# Mutating a minibinder against a short chain dehydrogenase-like protein

The target is a short chain dehydrogenase-like proteobacteria domain-containing protein from Sphingomonadales.

Target sequence: MTILRVEGLPEGALDAAAAFHTIWLPRALAQLPPRSGEGDHAQHGGGESPSRESPPPAAAPPPPPRAGEDLVIVFPPATHEHRGWRLAAVQNLARVAAPLRVNGIAANDETAIARTLAFLQDAPGVTGQVLEVGPR

Starting binder: SIKNTVIKYLKFMAENVEDEEIKKVLEKYIKIFESKKKISPKELLKIGKELDNKVDAIAKRKNIDFALSVAEQILKLLPLEQQ

This is the structural model for those sequences.
Amino acid sequence: MTILRVEGLPEGALDAAAAFHTIWLPRALAQLPPRSGEGDHAQHGGGESPSRESPPPAAAPPPPPRAGEDLVIVFPPATHEHRGWRLAAVQNLARVAAPLRVNGIAANDETAIARTLAFLQDAPGVTGQVLEVGPR
Amino acid sequence: SIKNTVIKYLKFMAENVEDEEIKKVLEKYIKIFESKKKISPKELLKIGKELDNKVDAIAKRKNIDFALSVAEQILKLLPLEQQ
């Protein structure tokens, strides 16, 4: 399970959503396996490709790193106005990452974060949720 | 099963939510899901939407940082079983 800790967002919901999508969304996507059709995005004009081919591996490759891991985004606690954009962002990431799971945790207590991560490991069907967890 | 996943998630959230009003709603819906031994995907989704709406109304009114998307979770799990 890969953890992305979000910090430094502006207080206002519009500005925070914009900053998340500009700064943190690319980092979240980088933690996920390449999306289907990734190479197609790199080609403009259709007919002109780089002529260089990737060479085959020269030796038996090491086992791949785990072929993508579930992602958890840790948000700082926020007011209700942030609920909509955080949930939508996590849901959209969960859709593109499927069958990998993407969830959010809204907490500032490390014990609460650890408890929620353990829950998510034991609940493989849970995805696209933002779990707001206080100290216990 | 989809129902069992939802129940497990709701139990975790009920144990960890600070707001008593939201907690009582979660506990009520856990009992509703547990009471239905056989539930159609359509009814599961309907009940999930009802729960999401009730929790959203409370969180909005009390300005609570709480999000629940059970209906979306059900929709995501349906393709894994069957349409």

Every structure here is predicted, and every binding outcome is computed from those structures rather than measured.

## Trial 1: Phe66→Tyr/Gln73→Asn

In terms of predicted binding, Phe66→Tyr/Gln73→Asn is a step backward from the starting design. In the binder's fourth helix, the shorter Asn73 keeps a hydrogen bond to the backbone of target Thr127 but leaves Val126. In the preceding loop, Tyr66 loses a backbone hydrogen bond to target Arg83, and binder Ala67 slips off target Leu87. Neither mutation can be blamed alone.

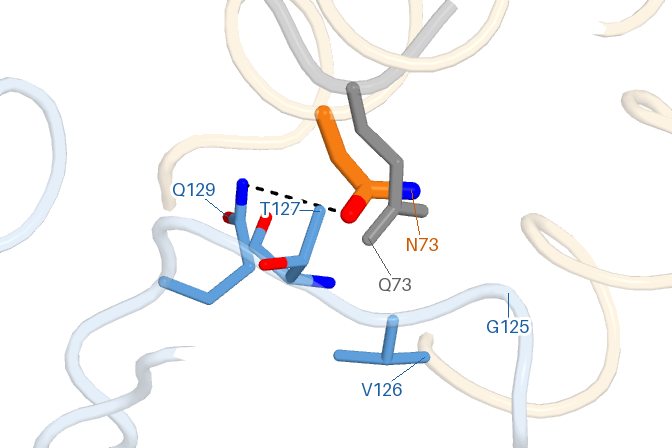
Gln73→Asn, with the old side chain gray, the new one orange, and target Gly125, Val126, Thr127 and Gln129 blue. The close-ups each come from a single predicted structure, whose polar contacts are dashed; some don't hold up in repeat predictions, and the text doesn't count them.

## Trial 2: Met13→Arg/Glu18→Phe/Lys76→Met

Put Met13→Arg/Glu18→Phe/Lys76→Met into the binder, and predicted affinity rises. Arg13, in the first helix, still rests against target Leu131 and adds a salt bridge to Glu132. Met76 keeps lysine's contacts with target Ala94 and Thr127 and spreads onto Gln91, Arg95 and Gly128, perhaps because an uncharged chain sits more easily beside arginine. Phe18 makes no lasting contact. All three carry forward as the current lead.

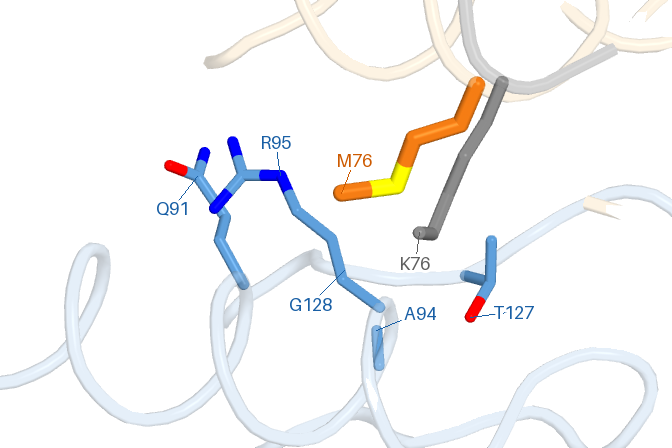
Lys76→Met beside target Gln91, Ala94, Arg95, Thr127 and Gly128.

## Trial 3: Tyr9→Leu/Phe12→Leu

Versus the current lead, Tyr9→Leu/Phe12→Leu is predicted to be the weaker binder. Both rings project from the first helix onto target Phe119 and Leu131. Leu9 loses those contacts and the hydrogen bond to target Gln129, while Leu12 no longer reaches Arg115 or Thr116. Leucine is hydrophobic, but seems too small to cover this surface.

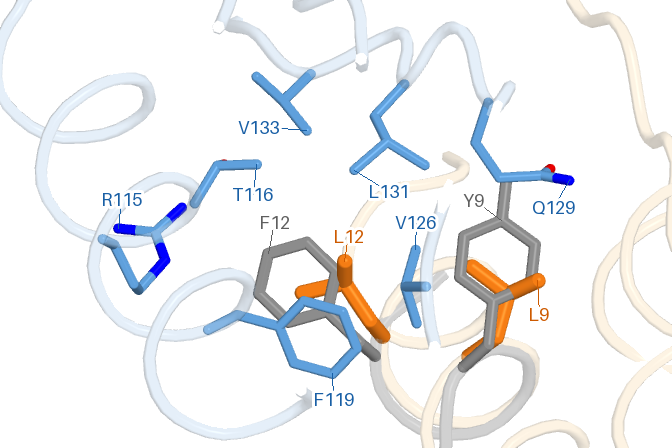
Tyr9→Leu/Phe12→Leu among target Arg115, Thr116, Phe119, Val126, Gln129 and Leu131.

## Trial 4: Lys28→Glu/Ser69→Asp/Met76→Phe

With Lys28→Glu/Ser69→Asp/Met76→Phe, the binder is expected to bind far less avidly. Ser69, in the loop, sits against target Leu87 and hydrogen-bonds to Gln91 and Gln129. Aspartate trades all that for a salt bridge to Arg83, and the pose shifts, taking binder Tyr9 off target Phe119 and Val126. Phe76 keeps methionine's partners and position 28 makes no steady contact, so suspicion falls on Asp69.

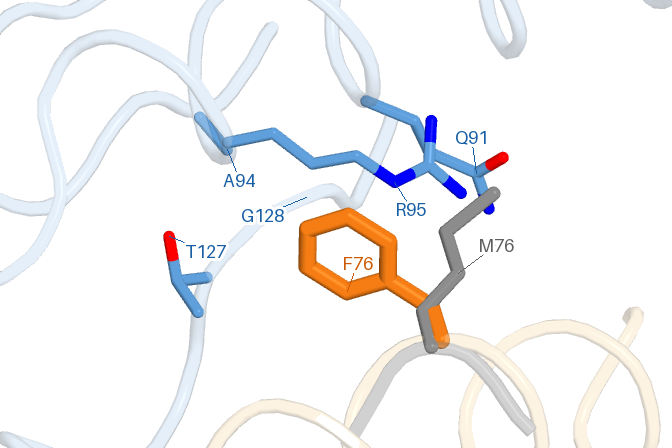
Met76→Phe, with the old binder laid onto the new pose, near target Gln91, Ala94, Arg95 and Thr127.

## Trial 5: Arg13→Glu/Leu77→Ile

Computed affinity after Arg13→Glu/Leu77→Ile stands far below that of the current lead. Glu13 gives up the salt bridge to target Glu132 and only grazes Leu131, and binder Ala67 loses its backbone hydrogen bond to that same glutamate. Ile77 meets target Gly125 as leucine does, so placing an acid near an acid is the likelier problem.

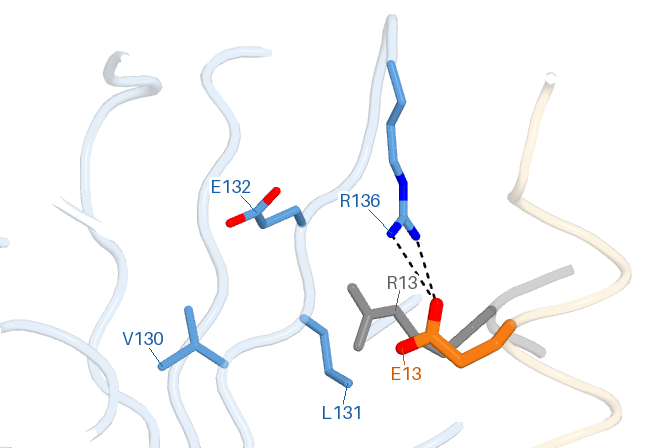
Arg13→Glu beside target Val130, Leu131, Glu132 and Arg136.

## Trial 6: Lys8→Ala/Glu72→Asp

The prediction for Lys8→Ala/Glu72→Asp is destabilized binding. Lys8 lies along target Phe119 and Ala123 and hydrogen-bonds to the Asp122 backbone, whereas alanine just brushes Phe119. Asp72 hydrogen-bonds to target Gln91 but lacks glutamate's salt bridge to Arg95. Both positions appear to need reach.

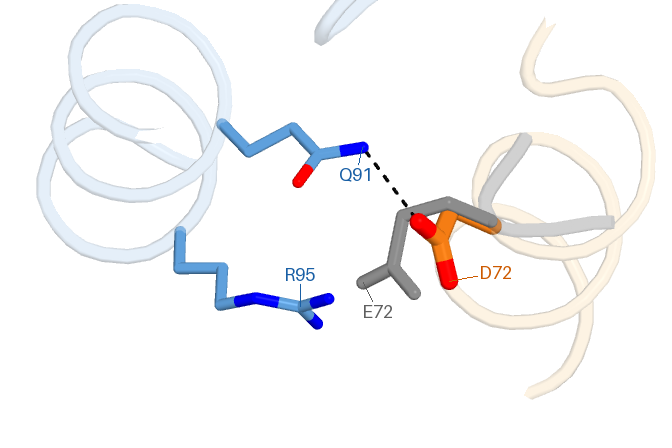
Glu72→Asp next to target Gln91 and Arg95.

## Trial 7: Ile64→Val/Leu68→Phe

For modelled binding, Ile64→Val/Leu68→Phe is a large step back from the current lead. Both loop positions start with little target contact. Val64 gains a backbone hydrogen bond to target His80, and Phe68 skims Arg83 and Leu87. These contacts don't explain the drop.

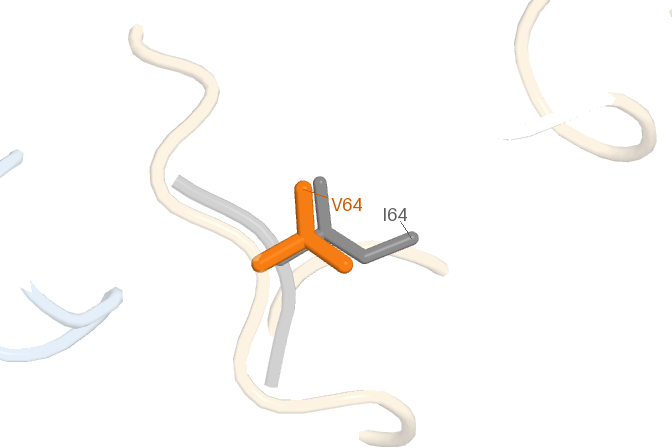
Ile64→Val, with no target residue close enough to draw.

## Trial 8: Lys8→Gln/Ala67→Glu/Leu68→Ile

When you introduce Lys8→Gln/Ala67→Glu/Leu68→Ile, predicted affinity falls. Gln8 keeps the bond to the backbone of target Asp122 but leaves Phe119, and Ile68 stays clear of the target. Glu67 gains a salt bridge to target Arg83 while losing alanine's backbone bond to Glu132, and binder Ser69 lets go of target Gln91. The new charge pair apparently cannot offset the losses.

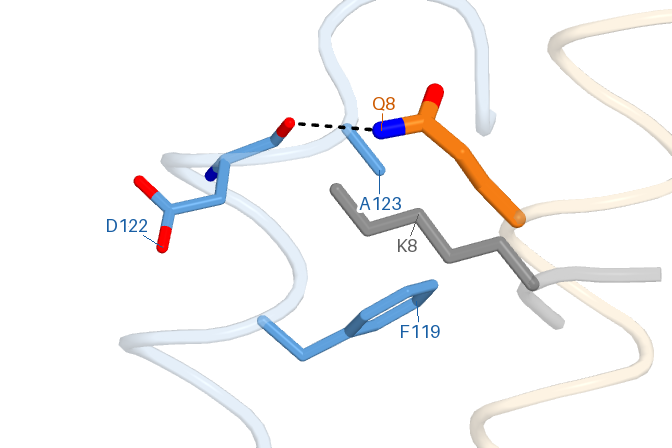
Lys8→Gln beside target Phe119, Asp122 and Ala123.

## Trial 9: Arg13→Lys/Asp56→Ser/Phe66→Ala

Against the current lead, Arg13→Lys/Asp56→Ser/Phe66→Ala is modelled as much the weaker binder. Lys13 still pairs with target Glu132 but no longer lies on Leu131. Ser56, in the third helix, forfeits a salt bridge to target Arg83, while Ala66 keeps its backbone bond there without the ring. Binder Tyr9 also leaves target Phe119. Any of these losses could contribute.

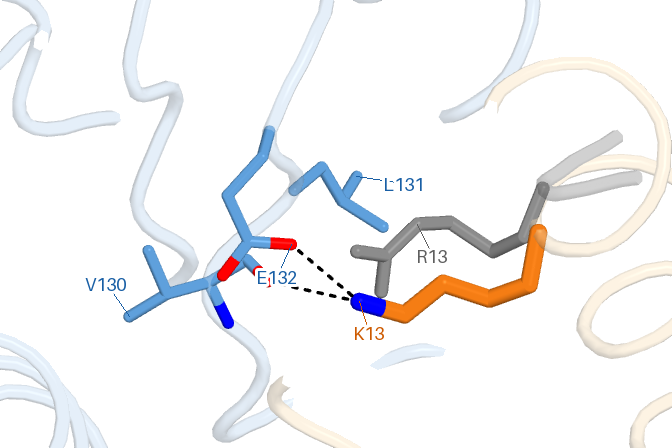
Arg13→Lys near target Val130, Leu131 and Glu132.

## Trial 10: Tyr9→Ala/Phe12→Ile

With Tyr9→Ala/Phe12→Ile, the binder is predicted to hold the target far less tightly. It cannot be placed reliably, so its new contacts are unknown. As with the leucines, both rings over target Phe119 and Leu131 are gone, which suggests that they anchor the complex.

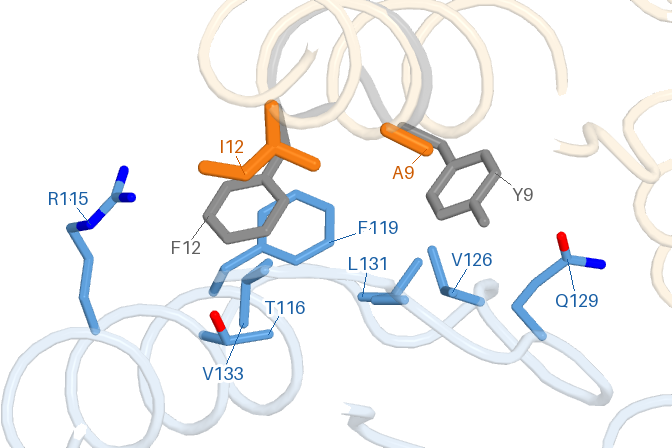
Tyr9→Ala/Phe12→Ile with target Thr116, Phe119, Val126, Gln129 and Leu131.

## Trial 11: Arg13→Met/Lys42→Glu/Phe66→Tyr

Expected affinity after Arg13→Met/Lys42→Glu/Phe66→Tyr sits below the current lead's. Met13 retains contact with target Leu131 but cannot form a salt bridge to Glu132, and binder Ala67 loses its bond there too. Tyr66 adds packing against that glutamate, and position 42 stays off the interface. Of the residues tried at 13, only arginine supplies both packing and charge.

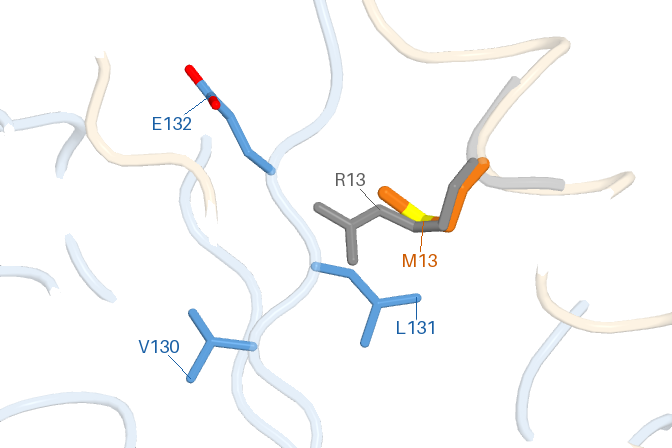
Arg13→Met beside target Val130, Leu131 and Glu132.

## Trial 12: Phe66→Leu/Leu68→Phe

Phe66→Leu/Leu68→Phe comes out as strongly destabilizing for predicted binding. Leu66 keeps the backbone bond to target Arg83, and position 68 still has no stable partner. The losses lie elsewhere: binder Tyr9, Ala67 and Ser69 release target Phe119, Arg83 and Gln91, respectively. Both variants containing Phe68 fare badly, possibly because the ring distorts the loop.

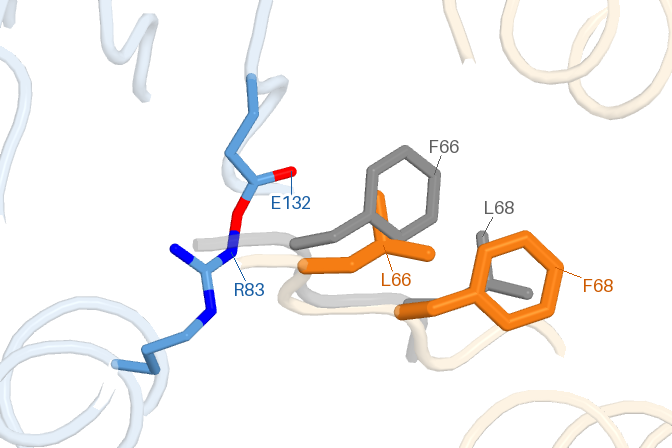
Phe66→Leu/Leu68→Phe near target Arg83 and Glu132.

## Trial 13: Phe12→Glu/Asn16→Glu

In terms of computed binding, Phe12→Glu/Asn16→Glu is a major setback, and no dependable pose emerges. In the current lead, Asn16 hydrogen-bonds to target Arg115 and touches Val133. Acids might seem suited to that arginine, but Glu12 replaces a ring on hydrophobic Phe119 and Leu131, where burying a charge is probably costly.

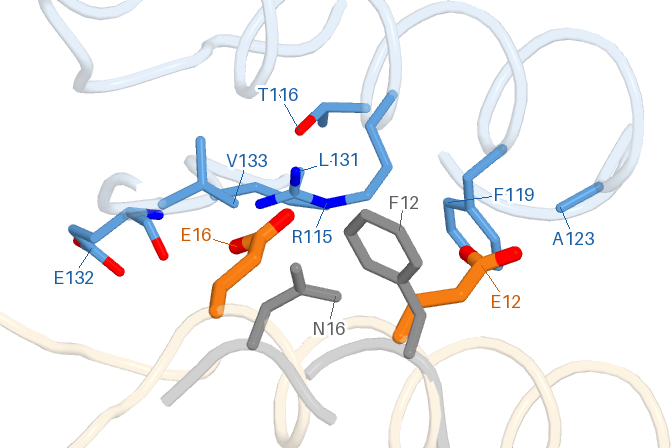
Phe12→Glu/Asn16→Glu, laid onto the earlier pose, with target Arg115, Thr116, Phe119, Leu131 and Val133.

## Trial 14: Phe18→His/Phe66→Tyr

Add Phe18→His/Phe66→Tyr, and predicted affinity climbs. His18, in the loop after the first helix, lightly touches target Pro135, and Tyr66 keeps the backbone bond to Arg83. Such small contact changes leave the gain unexplained, though more polar rings may suit the edge of the interface. Both mutations join the current lead.

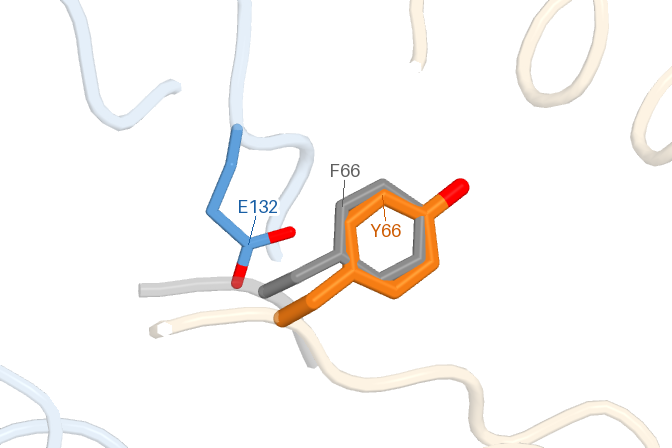
Phe66→Tyr next to target Glu132.

## Trial 15: Ala67→Ser/Ser69→Asn

Compared with the current lead, Ala67→Ser/Ser69→Asn is expected to be a far weaker binder. Ser67 still meets target Arg83 and Glu132. Asn69 keeps the backbone bond to target Gln129 but loses Leu87 and Gln91, and binder Asp56 loses its salt bridge to Arg83. Together with the aspartate result, this suggests little room at 69.

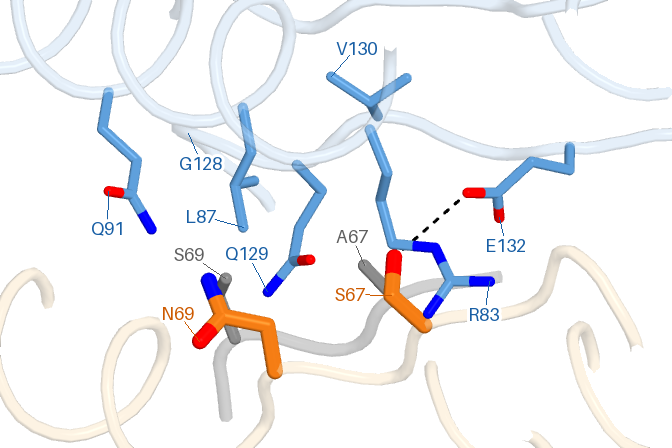
Ala67→Ser/Ser69→Asn among target Arg83, Leu87, Gln91, Gln129 and Glu132.

## Trial 16: Phe12→Tyr/Gln73→Asn

With Phe12→Tyr/Gln73→Asn, the binder is predicted to bind more avidly. Tyr12 preserves the ring's packing, and its hydroxyl allows hydrogen bonding to the side chain and backbone of target Thr116. Asn73 keeps the bonds to the backbone of target Gly125 and Thr127, with its packing moving from Val126 to Thr127. Binder Asn16 also gains a hydrogen bond to target Arg136.

Both mutations carry forward, with Tyr12 the more plausible contributor. Tyr66 and Asn73, unfavorable together in the first trial, now share the current lead, so context seems to matter.

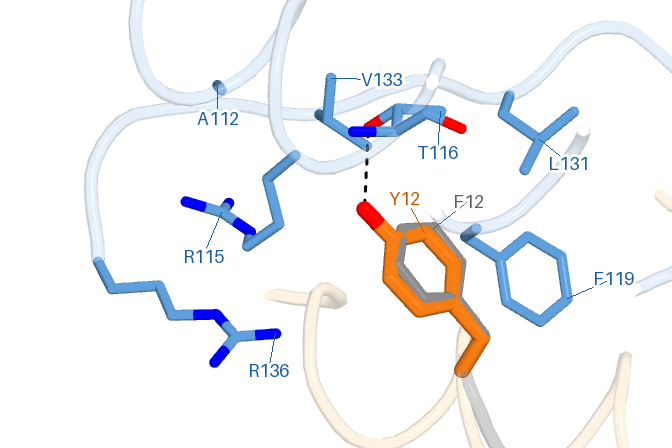
Phe12→Tyr among target Arg115, Thr116, Phe119, Leu131 and Arg136.

## Trial 17: Asp65→Leu/Tyr66→Lys/Asn73→Thr

Modelled affinity after Asp65→Leu/Tyr66→Lys/Asn73→Thr lies well below the current lead's. Leu65 removes a like charge near target Glu132 and settles against Ala78, Thr79, His80 and Arg83, while Lys66 forms a salt bridge to Glu132. However, Thr73 swaps the bonds to target Gly125 and Thr127 for one to Gln129, and binder Asn16 releases target Arg136. These losses, or the missing ring at 66, may outweigh the gains.

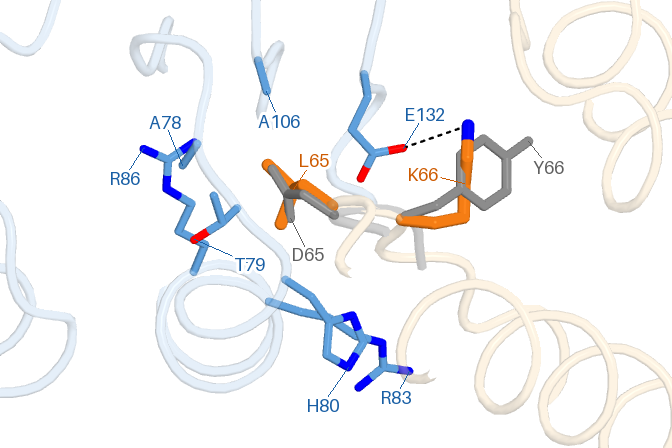
Asp65→Leu/Tyr66→Lys near target Ala78, Thr79, His80, Arg83 and Glu132.

## Trial 18: Asp65→Asn/Asn73→Ser

The computed verdict on Asp65→Asn/Asn73→Ser is less stable binding. Asn65 also removes the like charge, and hydrogen-bonds to the backbone of target Ala78 and Thr79. The shorter Ser73 still bonds to target Thr127 but not Gly125, and binder Tyr12 and Asn16 lose target Arg115 and Arg136, respectively. Since both replacements of Asp65 come with a mutation at 73, their own effect is unknown.

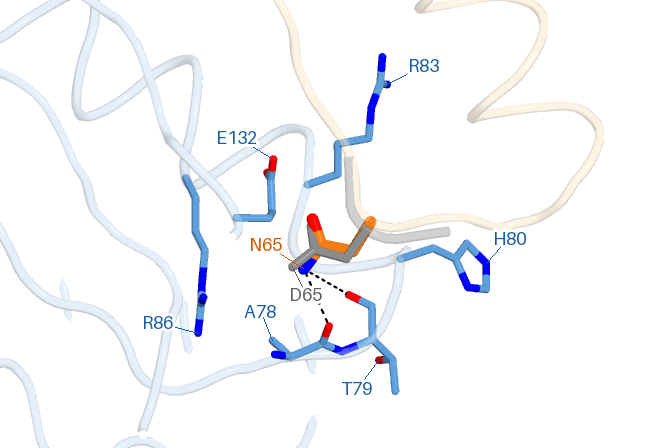
Asp65→Asn beside target Ala78, Thr79, His80, Arg83 and Glu132.

## The best design

The best design comes from trial 16 and carries Phe12→Tyr/Met13→Arg/Glu18→His/Phe66→Tyr/Gln73→Asn/Lys76→Met. It is predicted to bind far better than the starting design, with a confidently modelled interface.

Final binder: SIKNTVIKYLKYRAENVHDEEIKKVLEKYIKIFESKKKISPKELLKIGKELDNKVDAIAKRKNIDYALSVAENILMLLPLEQQ

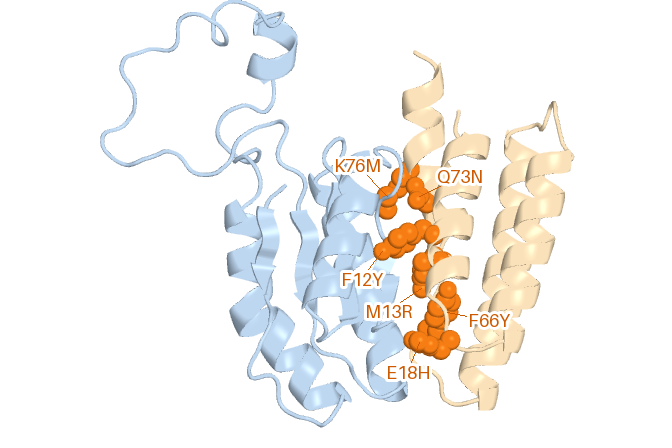
The final complex, with the target pale blue, the binder pale orange and side chains that differ from the start as orange spheres.

## What this target wants

Mutations were always tested together, so preferences at single positions are inferences. In the binder's first helix, the predictions favor aromatic rings at 9 and 12 over target Phe119 and Leu131, ideally tyrosines that also hydrogen-bond to Gln129 and Thr116. They favor arginine at 13, spanning target Leu131 and Glu132, supported by the binder's long Lys8 and polar Asn16.

In the binder's loop, they favor a ring at 66 and small residues at 67 and 69, specifically alanine and serine. Beyond it, they favor an amide at 73 for the backbone of target Gly125 and Thr127, and flexible, uncharged methionine at 76. Binder Asp56 and Glu72 supply the charges that complement target Arg83 and Arg95.

The predictions disfavor shrinking the rings at 9 and 12, acids at 12 or 13, phenylalanine at 68, anything bulkier than serine at 69, and new salt bridges bought at the expense of existing packing and hydrogen bonds.